The target is the DUF4649 domain-containing protein from Lactococcus.

Target sequence: MKITFKTLDGRTLNKEFIDANDFIRQQNLEIPAIDDSAKVVEVLIDEKSYDFTGNIADLYFKLNK

Starting binder sequence: QSSAYDFQAKIRAIFRRFMERVKNLGIDDYIKEAEAAISELKDLEKEIDENAEEFSPEELKAYKSVANAYISFLEEKLEEAKEKKKKQ

Modelled complex:
Amino acid sequence: MKITFKTLDGRTLNKEFIDANDFIRQQNLEIPAIDDSAKVVEVLIDEKSYDFTGNIADLYFKLNK
Amino acid sequence: QSSAYDFQAKIRAIFRRFMERVKNLGIDDYIKEAEAAISELKDLEKEIDENAEEFSPEELKAYKSVANAYISFLEEKLEEAKEKKKKQ
Repeated sequence: MKITFKTLDGRTLNKEFIDANDFIRQQNLEIPAIDDSAKVVEVLIDEKSYDFTGNIADLYFKLNK
Repeated sequence: QSSAYDFQAKIRAIFRRFMERVKNLGIDDYIKEAEAAISELKDLEKEIDENAEEFSPEELKAYKSVANAYISFLEEKLEEAKEKKKKQ
């Protein structure tokens, strides 16, 4: 799983996770892997585009029902 | 004390405490804890609004959007719990 996101200061970054459960686990840490406020630019799950609009908190709750 | 990191950390702390508290609760206590967490998050959102001049417009929008994401999730869970209780 690869997430491309834009920080509040305007930088576009990406981070890779083993899968969606790994992303959820790392967001559950005391210091999350990606700030909740970052805007999602693109999400790849199994190298396929996952259609999503919102910030990282929105994505977290979408995937962690 | 009004840094952007502080508000996001406070949001996450409220949610994490809720998740820990509800692990072994019955439905009535779960509803009470969900209502309390929502109230805390709304109070925090009000604190952000009351300190709006400390943030850029972009920061203010982003932090309120994060708080609203957590509130919306909890409100959905609260409604689900109330529906379950109604059918007991």

All structures and binding outcomes described here are computed predictions, not measurements.

## Mutant 1: Y70→F

The mutation Y70→F, in helix 3 of the binder, improves predicted binding over the starting design. The tyrosine lies against target D36 and F61 and hydrogen-bonds to D36. Phenylalanine keeps both packing contacts without the hydrogen bond. Meanwhile, binder R12 gains a salt bridge to D36 and packing against target Q27 and Y60, while binder R16 eases away from target E30.

A reasonable inference is that removing the hydroxyl frees the aspartate to pair with a charged partner. This mutant becomes the current lead.

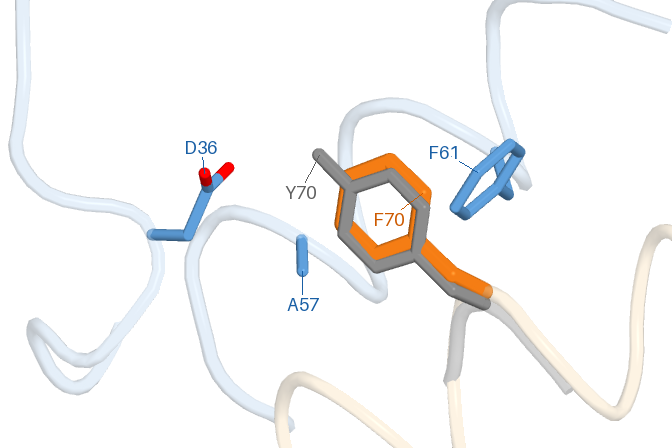
Y70→F beside target D36, A57 and F61, with the old side chain in gray, the new one in orange and target residues in blue. Dashes in these pictures mark polar contacts in a single prediction; a bond that most other predictions lack is treated as absent in the text.

## Mutant 2: S65→G

With S65→G in helix 3, predicted affinity decreases relative to the current lead. Serine forms a hydrogen bond to target N55, whereas glycine hardly reaches that residue. The missing bond may account for the decrease, but glycine is also a poor helix former, and this mutant cannot separate the two effects. The binder keeps S65.

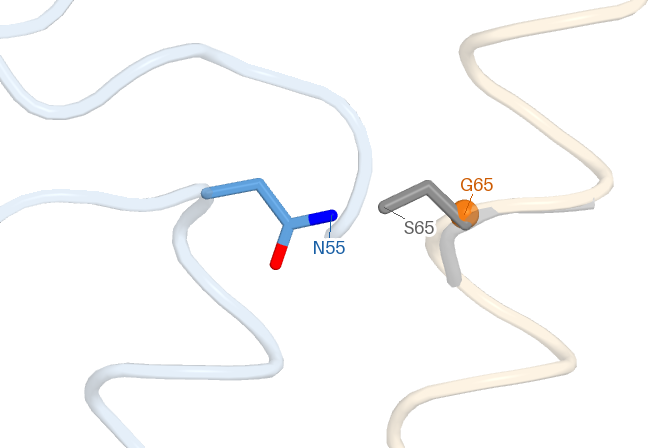
S65→G shown with target N55.

## Mutant 3: F15→R

F15→R, in helix 1, is computed to be unfavorable. The phenylalanine rests against two target aromatics, Y60 and F61. Arginine still contacts both, and adds a salt bridge to target D36 and a hydrogen bond to the backbone of target Q27.

Its neighbors change as well. Binder R12 loses its own bond to the Q27 backbone, and binder Q8 trades bonds to target S37 and the D36 backbone for one to target D35. Despite some added packing by binder M19 and V66, the new arginine seems to disturb a polar network that is already well served. The mutation is dropped.

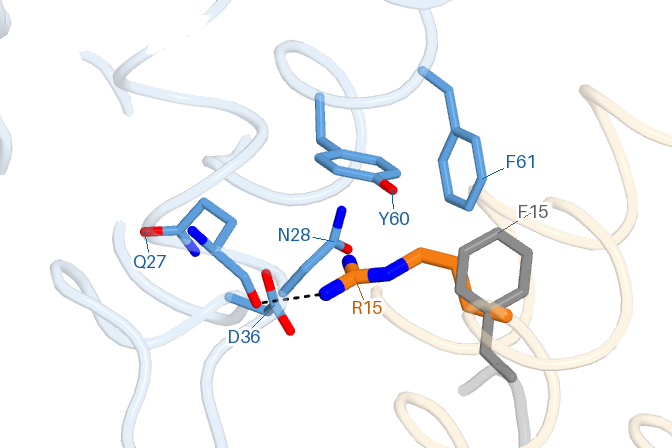
F15→R among target Q27, N28, D36, Y60 and F61.

## Mutant 4: R16→K

The helix 1 mutation R16→K is expected to reduce affinity. In the current lead, the arginine only grazes target N28, L29 and E30. Lysine engages more closely, lying against N28 and hydrogen-bonding to the backbones of N28 and L29, but binder R12 loses its contact with target Y60.

Hydrogen bonds at a protein surface replace bonds to water, so the new ones may be worth little. Even so, the contacts do not clearly explain the result. R16 stays in the binder.

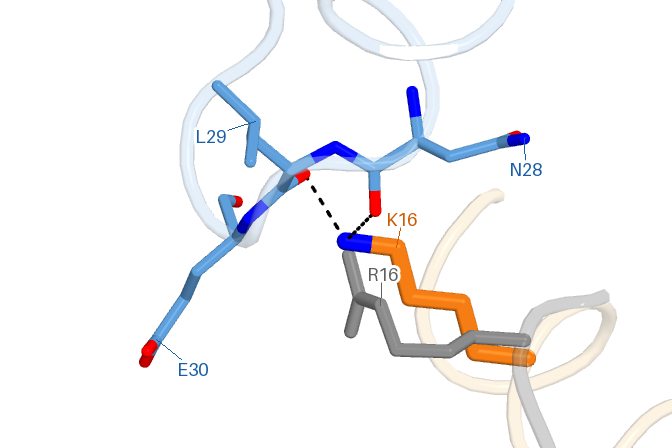
R16→K next to target N28, L29 and E30.

## Mutant 5: Q8→A

Q8→A, early in helix 1, reduces predicted binding. The glutamine amide hydrogen-bonds to a target loop, through the backbones of D36 and S37 and the side chain of S37. Alanine's methyl group can make none of these bonds and only brushes target D35. Binder R12 also slips off target Y60. The glutamine probably helps fasten helix 1 to this loop, and it is retained.

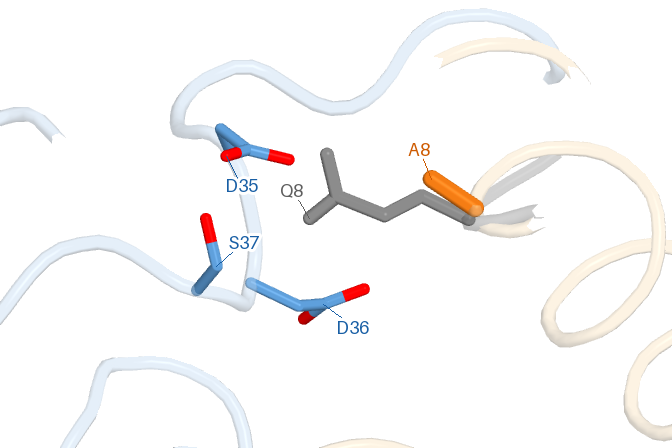
Q8→A with target D35, D36 and S37.

## Mutant 6: Y63→H

The helix 3 mutant Y63→H is inferior to the current lead by the score. Tyrosine sits against target L8 and S37, both in loops, while histidine makes no lasting contact with the target. The smaller, more polar ring is presumably less able to cover the leucine. The current lead stands.

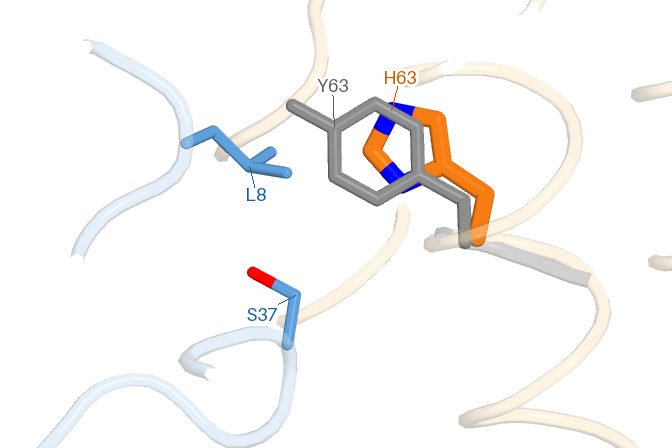
Y63→H near target L8 and S37.

## Mutant 7: F70→G

Predicted affinity decreases sharply with F70→G in helix 3. The phenyl ring fits against target D36 and F61, and glycine leaves only a faint contact with F61. Binder Q8 also loses its bond to the D36 backbone and binder R12 its packing on target Y60, although binder R16 gains contact with target N28.

Deleting the ring likely leaves a gap in the interface and makes the helix more flexible. The binder keeps F70.

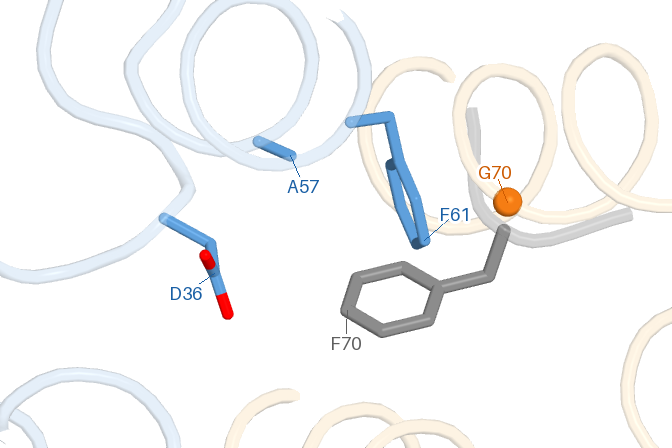
F70→G facing target D36, A57 and F61.

## Mutant 8: Y63→R

Y63→R, in helix 3, is computed to be unfavorable. Like histidine, arginine fails to maintain the tyrosine's packing against target L8 and S37. This time binder Q8 also loses its hydrogen bonds to target D36 and S37. Since arginine is long, reach alone does not appear sufficient, and the two replacements together suggest a need for a broad, largely nonpolar ring. Tyrosine remains in place.

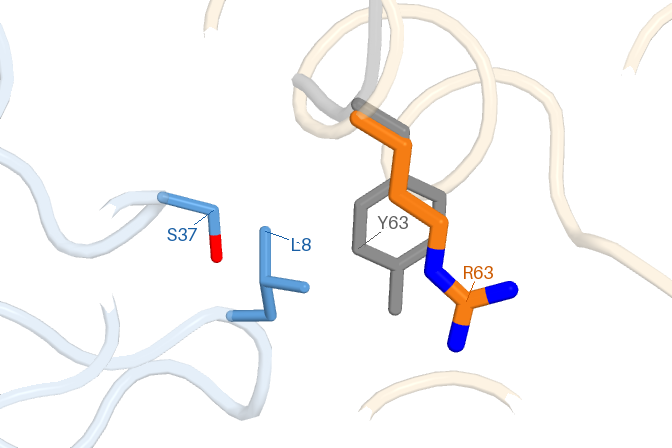
Y63→R shown with target L8 and S37.

## Mutant 9: L74→Y

With L74→Y in helix 3, predicted affinity increases. Neither leucine nor tyrosine makes a persistent contact with the target, and the only changes elsewhere are losses: binder R12 no longer packs against target Y60, nor binder F70 against target D36.

The contacts therefore do not explain the gain. The larger side chain might alter how the binder's helices fit together, but that is conjecture. The mutation is carried forward, making Y70→F/L74→Y the current lead.

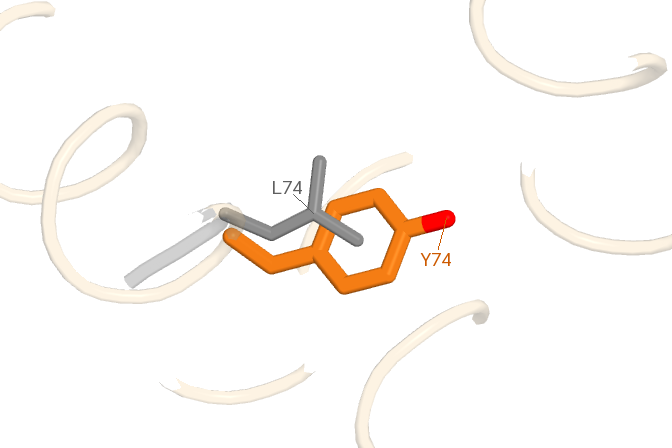
L74→Y, with no target residue close enough to be drawn.

## Mutant 10: F15→R

F15→R, now made in the lead that carries Y74, greatly reduces predicted binding. Arginine again forms a salt bridge with target D36 and a hydrogen bond to the target Q27 backbone. It lies against Q27 and target Y60, but here gives up the phenylalanine's contact with target F61. Binder Q8 loses all its bonds to target D36 and S37.

New contacts from binder R12 to target E30 and I31, and from binder F70 to target A57, evidently do not compensate. In both backgrounds, the added salt bridge comes with disruption at binder Q8. The mutation is again discarded.

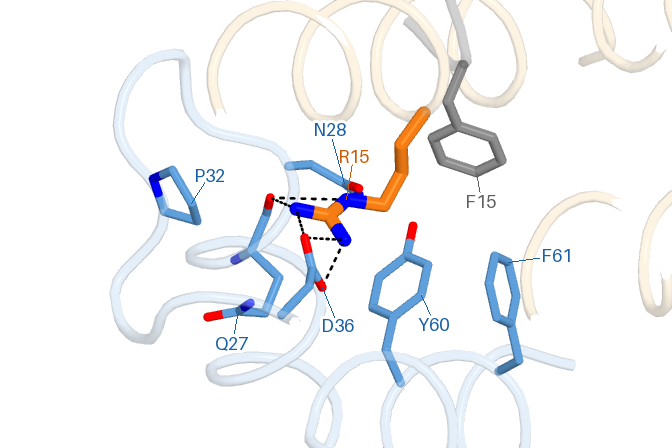
F15→R among target Q27, N28, P32, D36, Y60 and F61.

## Mutant 11: F70→Y

F70→Y restores the starting residue and is inferior by the score. Either ring packs against target F61, and the tyrosine hydroxyl regains its hydrogen bond to target D36. Binder R12 then loses its salt bridge to D36 and its packing on target Q27, while binder R16 returns to target E30.

This largely reverses mutant 1 and strengthens the inference that the hydroxyl and R12 compete for the same aspartate. The current lead keeps phenylalanine.

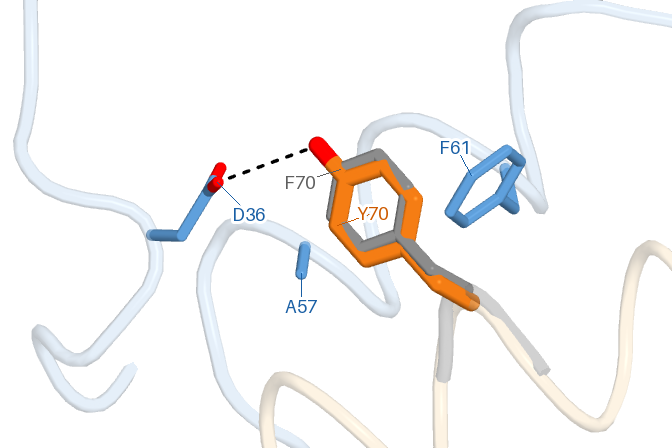
F70→Y beside target D36, A57 and F61.

## Mutant 12: A69→M

A69→M, in helix 3, is expected to reduce affinity substantially. Alanine makes only glancing contact with target A57, D58 and F61. Methionine presses against target N55, A57 and D58, and binder R16 picks up a contact with target E30.

Light contact does not necessarily mean there is a cavity to fill. The alanine may let helix 3 approach the target helix closely, in which case a longer side chain would act as a wedge. The binder retains A69.

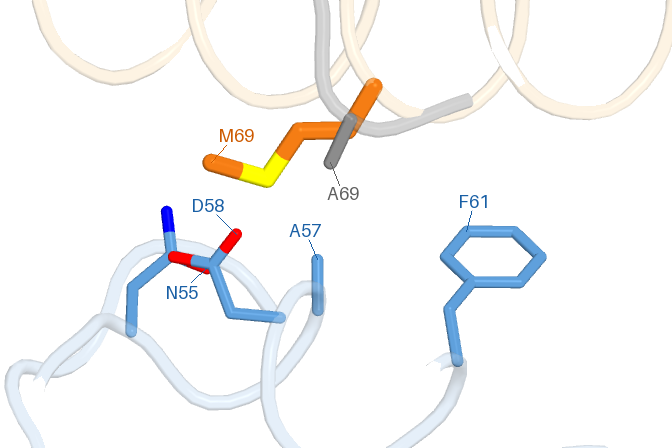
A69→M opposite target N55, A57, D58 and F61.

## Mutant 13: E58→V

Predicted binding is essentially unchanged by E58→V in helix 3. The glutamate only skims target L8, and valine has no consistent target contact. Exchanging a charged side chain for a branched nonpolar one with so little effect suggests that this position lies outside the working interface. The mutation is not adopted.

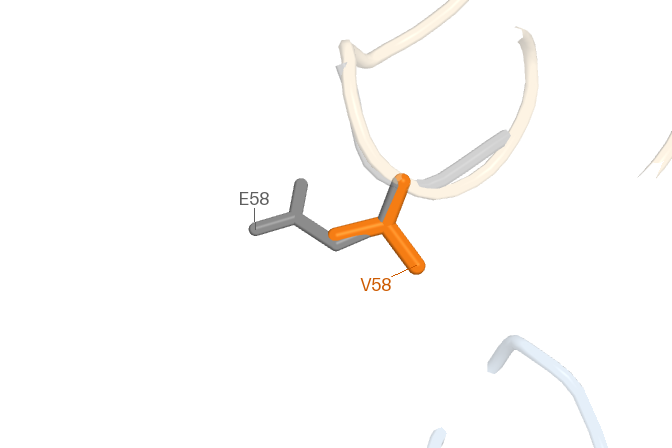
E58→V, with no target residue near enough to appear.

## Mutant 14: F73→H

The helix 3 mutation F73→H is computed to be strongly unfavorable. Both side chains pack against target F61, so the contacts alone do not account for the difference. Chemistry offers a possible reason: histidine is smaller and has ring nitrogens that are costly to remove from water, making it a poorer partner for a nonpolar phenyl ring. F73 stays in the current lead.

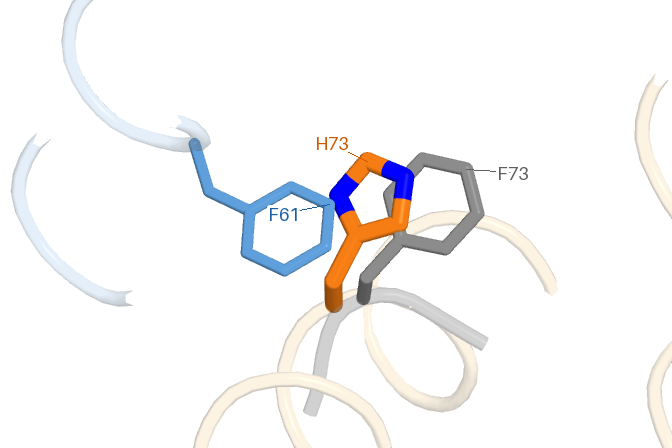
F73→H next to target F61.

## Mutant 15: M19→Q

M19→Q, in helix 1, leaves predicted affinity about the same. Methionine has no stable contact with the target, and glutamine comes just within reach of target N28 and Y60. Binder Y63 also stops packing against target S37. These changes appear either minor or mutually offsetting, and the current lead keeps methionine.

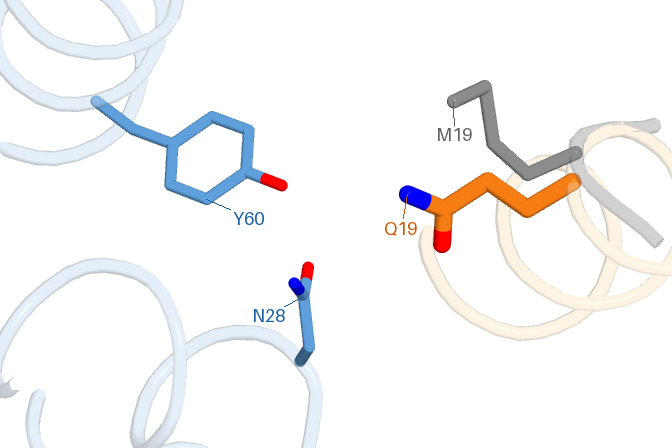
M19→Q near target N28 and Y60.

## Mutant 16: F15→T

With F15→T in helix 1, predicted binding is much reduced. Phenylalanine spans target Y60 and F61, whereas the short threonine holds on to neither. Binder Q8 also shifts, losing its bonds to target S37 and engaging the side chain of target D36. Loss of the aromatic packing is the likeliest cause, perhaps compounded by threonine's low helix propensity. The mutant is set aside.

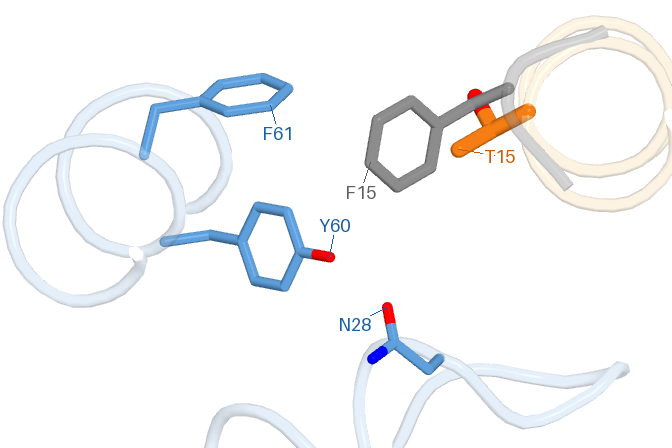
F15→T with target N28, Y60 and F61.

## Mutant 17: F15→L

Predicted affinity decreases with F15→L, though less steeply than with threonine. Leucine preserves the contact with target Y60 but loses the one with target F61. Nearby, binder R12 regains packing on Y60, and binder F70 settles against target D36 and A57. A medium-sized hydrophobic side chain seems to do only part of the phenyl ring's job, and the current lead is unaltered.

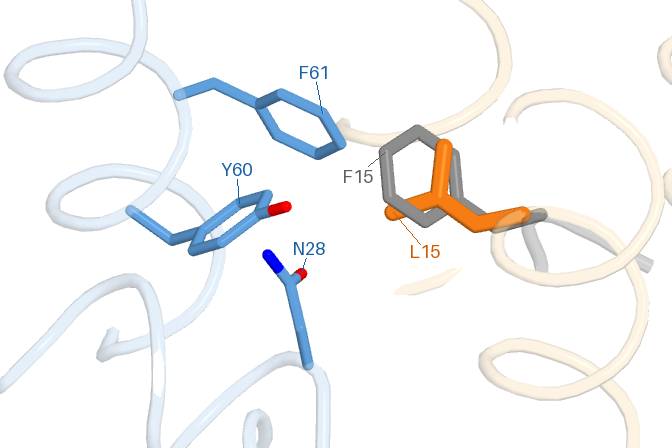
F15→L beside target N28, Y60 and F61.

## Mutant 18: F73→L

F73→L, in helix 3, is far inferior by the score. The phenylalanine rests on target F61, but with leucine the complex cannot be modelled reliably, so no new contacts can be described. Histidine offers a ring and leucine offers hydrophobicity, and their results together suggest that this position needs both. The binder keeps F73.

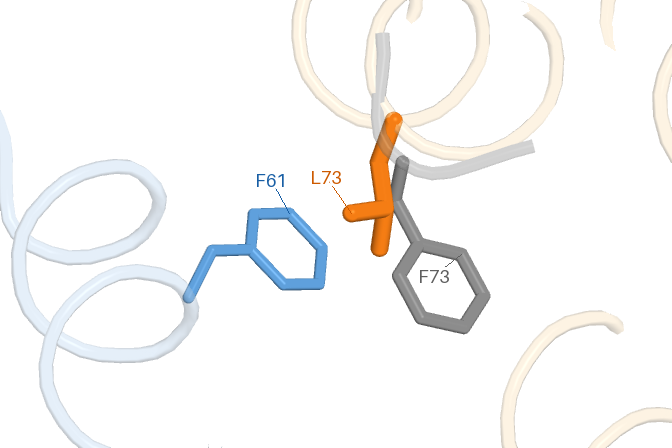
F73→L shown with target F61.

## Mutant 19: F15→K

F15→K, in helix 1, is expected to reduce affinity by a large margin. Lysine lies along target Y60 and hydrogen-bonds to the backbone of target Q27, but the phenylalanine's contact with target F61 disappears. Binder Q8 loses its bonds to target D36 and S37, and extra packing by binder R16, M19 and F70 does not make up the difference.

As with arginine, a positive charge here appears to unsettle the neighboring hydrogen bonds while replacing a well-suited ring. The mutation is not kept.

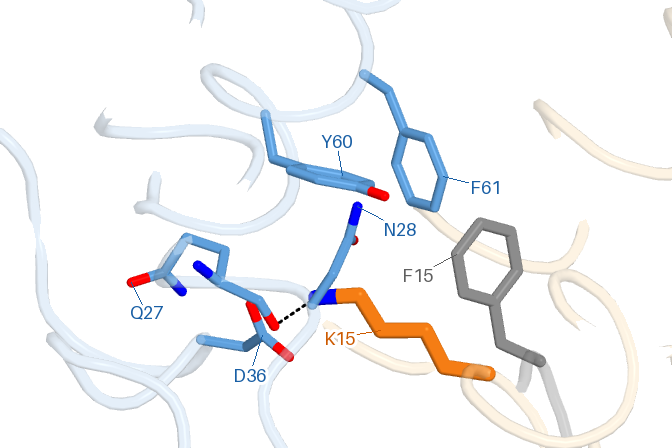
F15→K among target Q27, N28, D36, Y60 and F61.

## The final design

The best design overall is mutant 9, which carries Y70→F/L74→Y. Its predicted binding is greatly improved over the start, and its interface is modelled with confidence.

Final binder sequence: QSSAYDFQAKIRAIFRRFMERVKNLGIDDYIKEAEAAISELKDLEKEIDENAEEFSPEELKAYKSVANAFISFYEEKLEEAKEKKKKQ

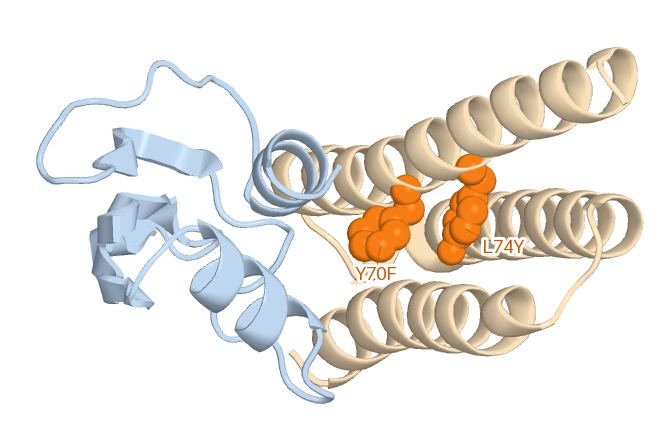
The whole final complex, with the target in pale blue, the binder in pale orange and the side chains changed by Y70→F/L74→Y as orange spheres.

## What this target wants from a binder

The predictions favor a cluster of phenylalanines at binder positions 15, 70 and 73 around target F61, with F15 also covering target Y60. Every replacement tried for these rings is computed to be unfavorable, including leucine at 15 and 73. At position 70, phenylalanine is preferred even to tyrosine, apparently because it leaves target D36 available for a salt bridge with binder R12. That arginine also binds the target Q27 backbone in the model, although its importance is inferred, since it is never mutated.

Around this cluster, the predictions favor glutamine at binder position 8 to hydrogen-bond with target D36 and S37, and tyrosine at 63 to cover target L8 and S37. Binder A62 and V66 add packing but are untested. In helix 3, serine is preferred to glycine at 65, alanine to methionine at 69, and tyrosine to leucine at 74, the last without any steady target contact. Binder positions 19 and 58 each tolerate the one substitution tried.

The predictions argue against glycine on the binding face of helix 3, bulk at binder position 69, and polar or positively charged replacements for the interface aromatics. They also caution against adding a hydrogen bond or salt bridge that displaces those already made by binder Q8 and R12.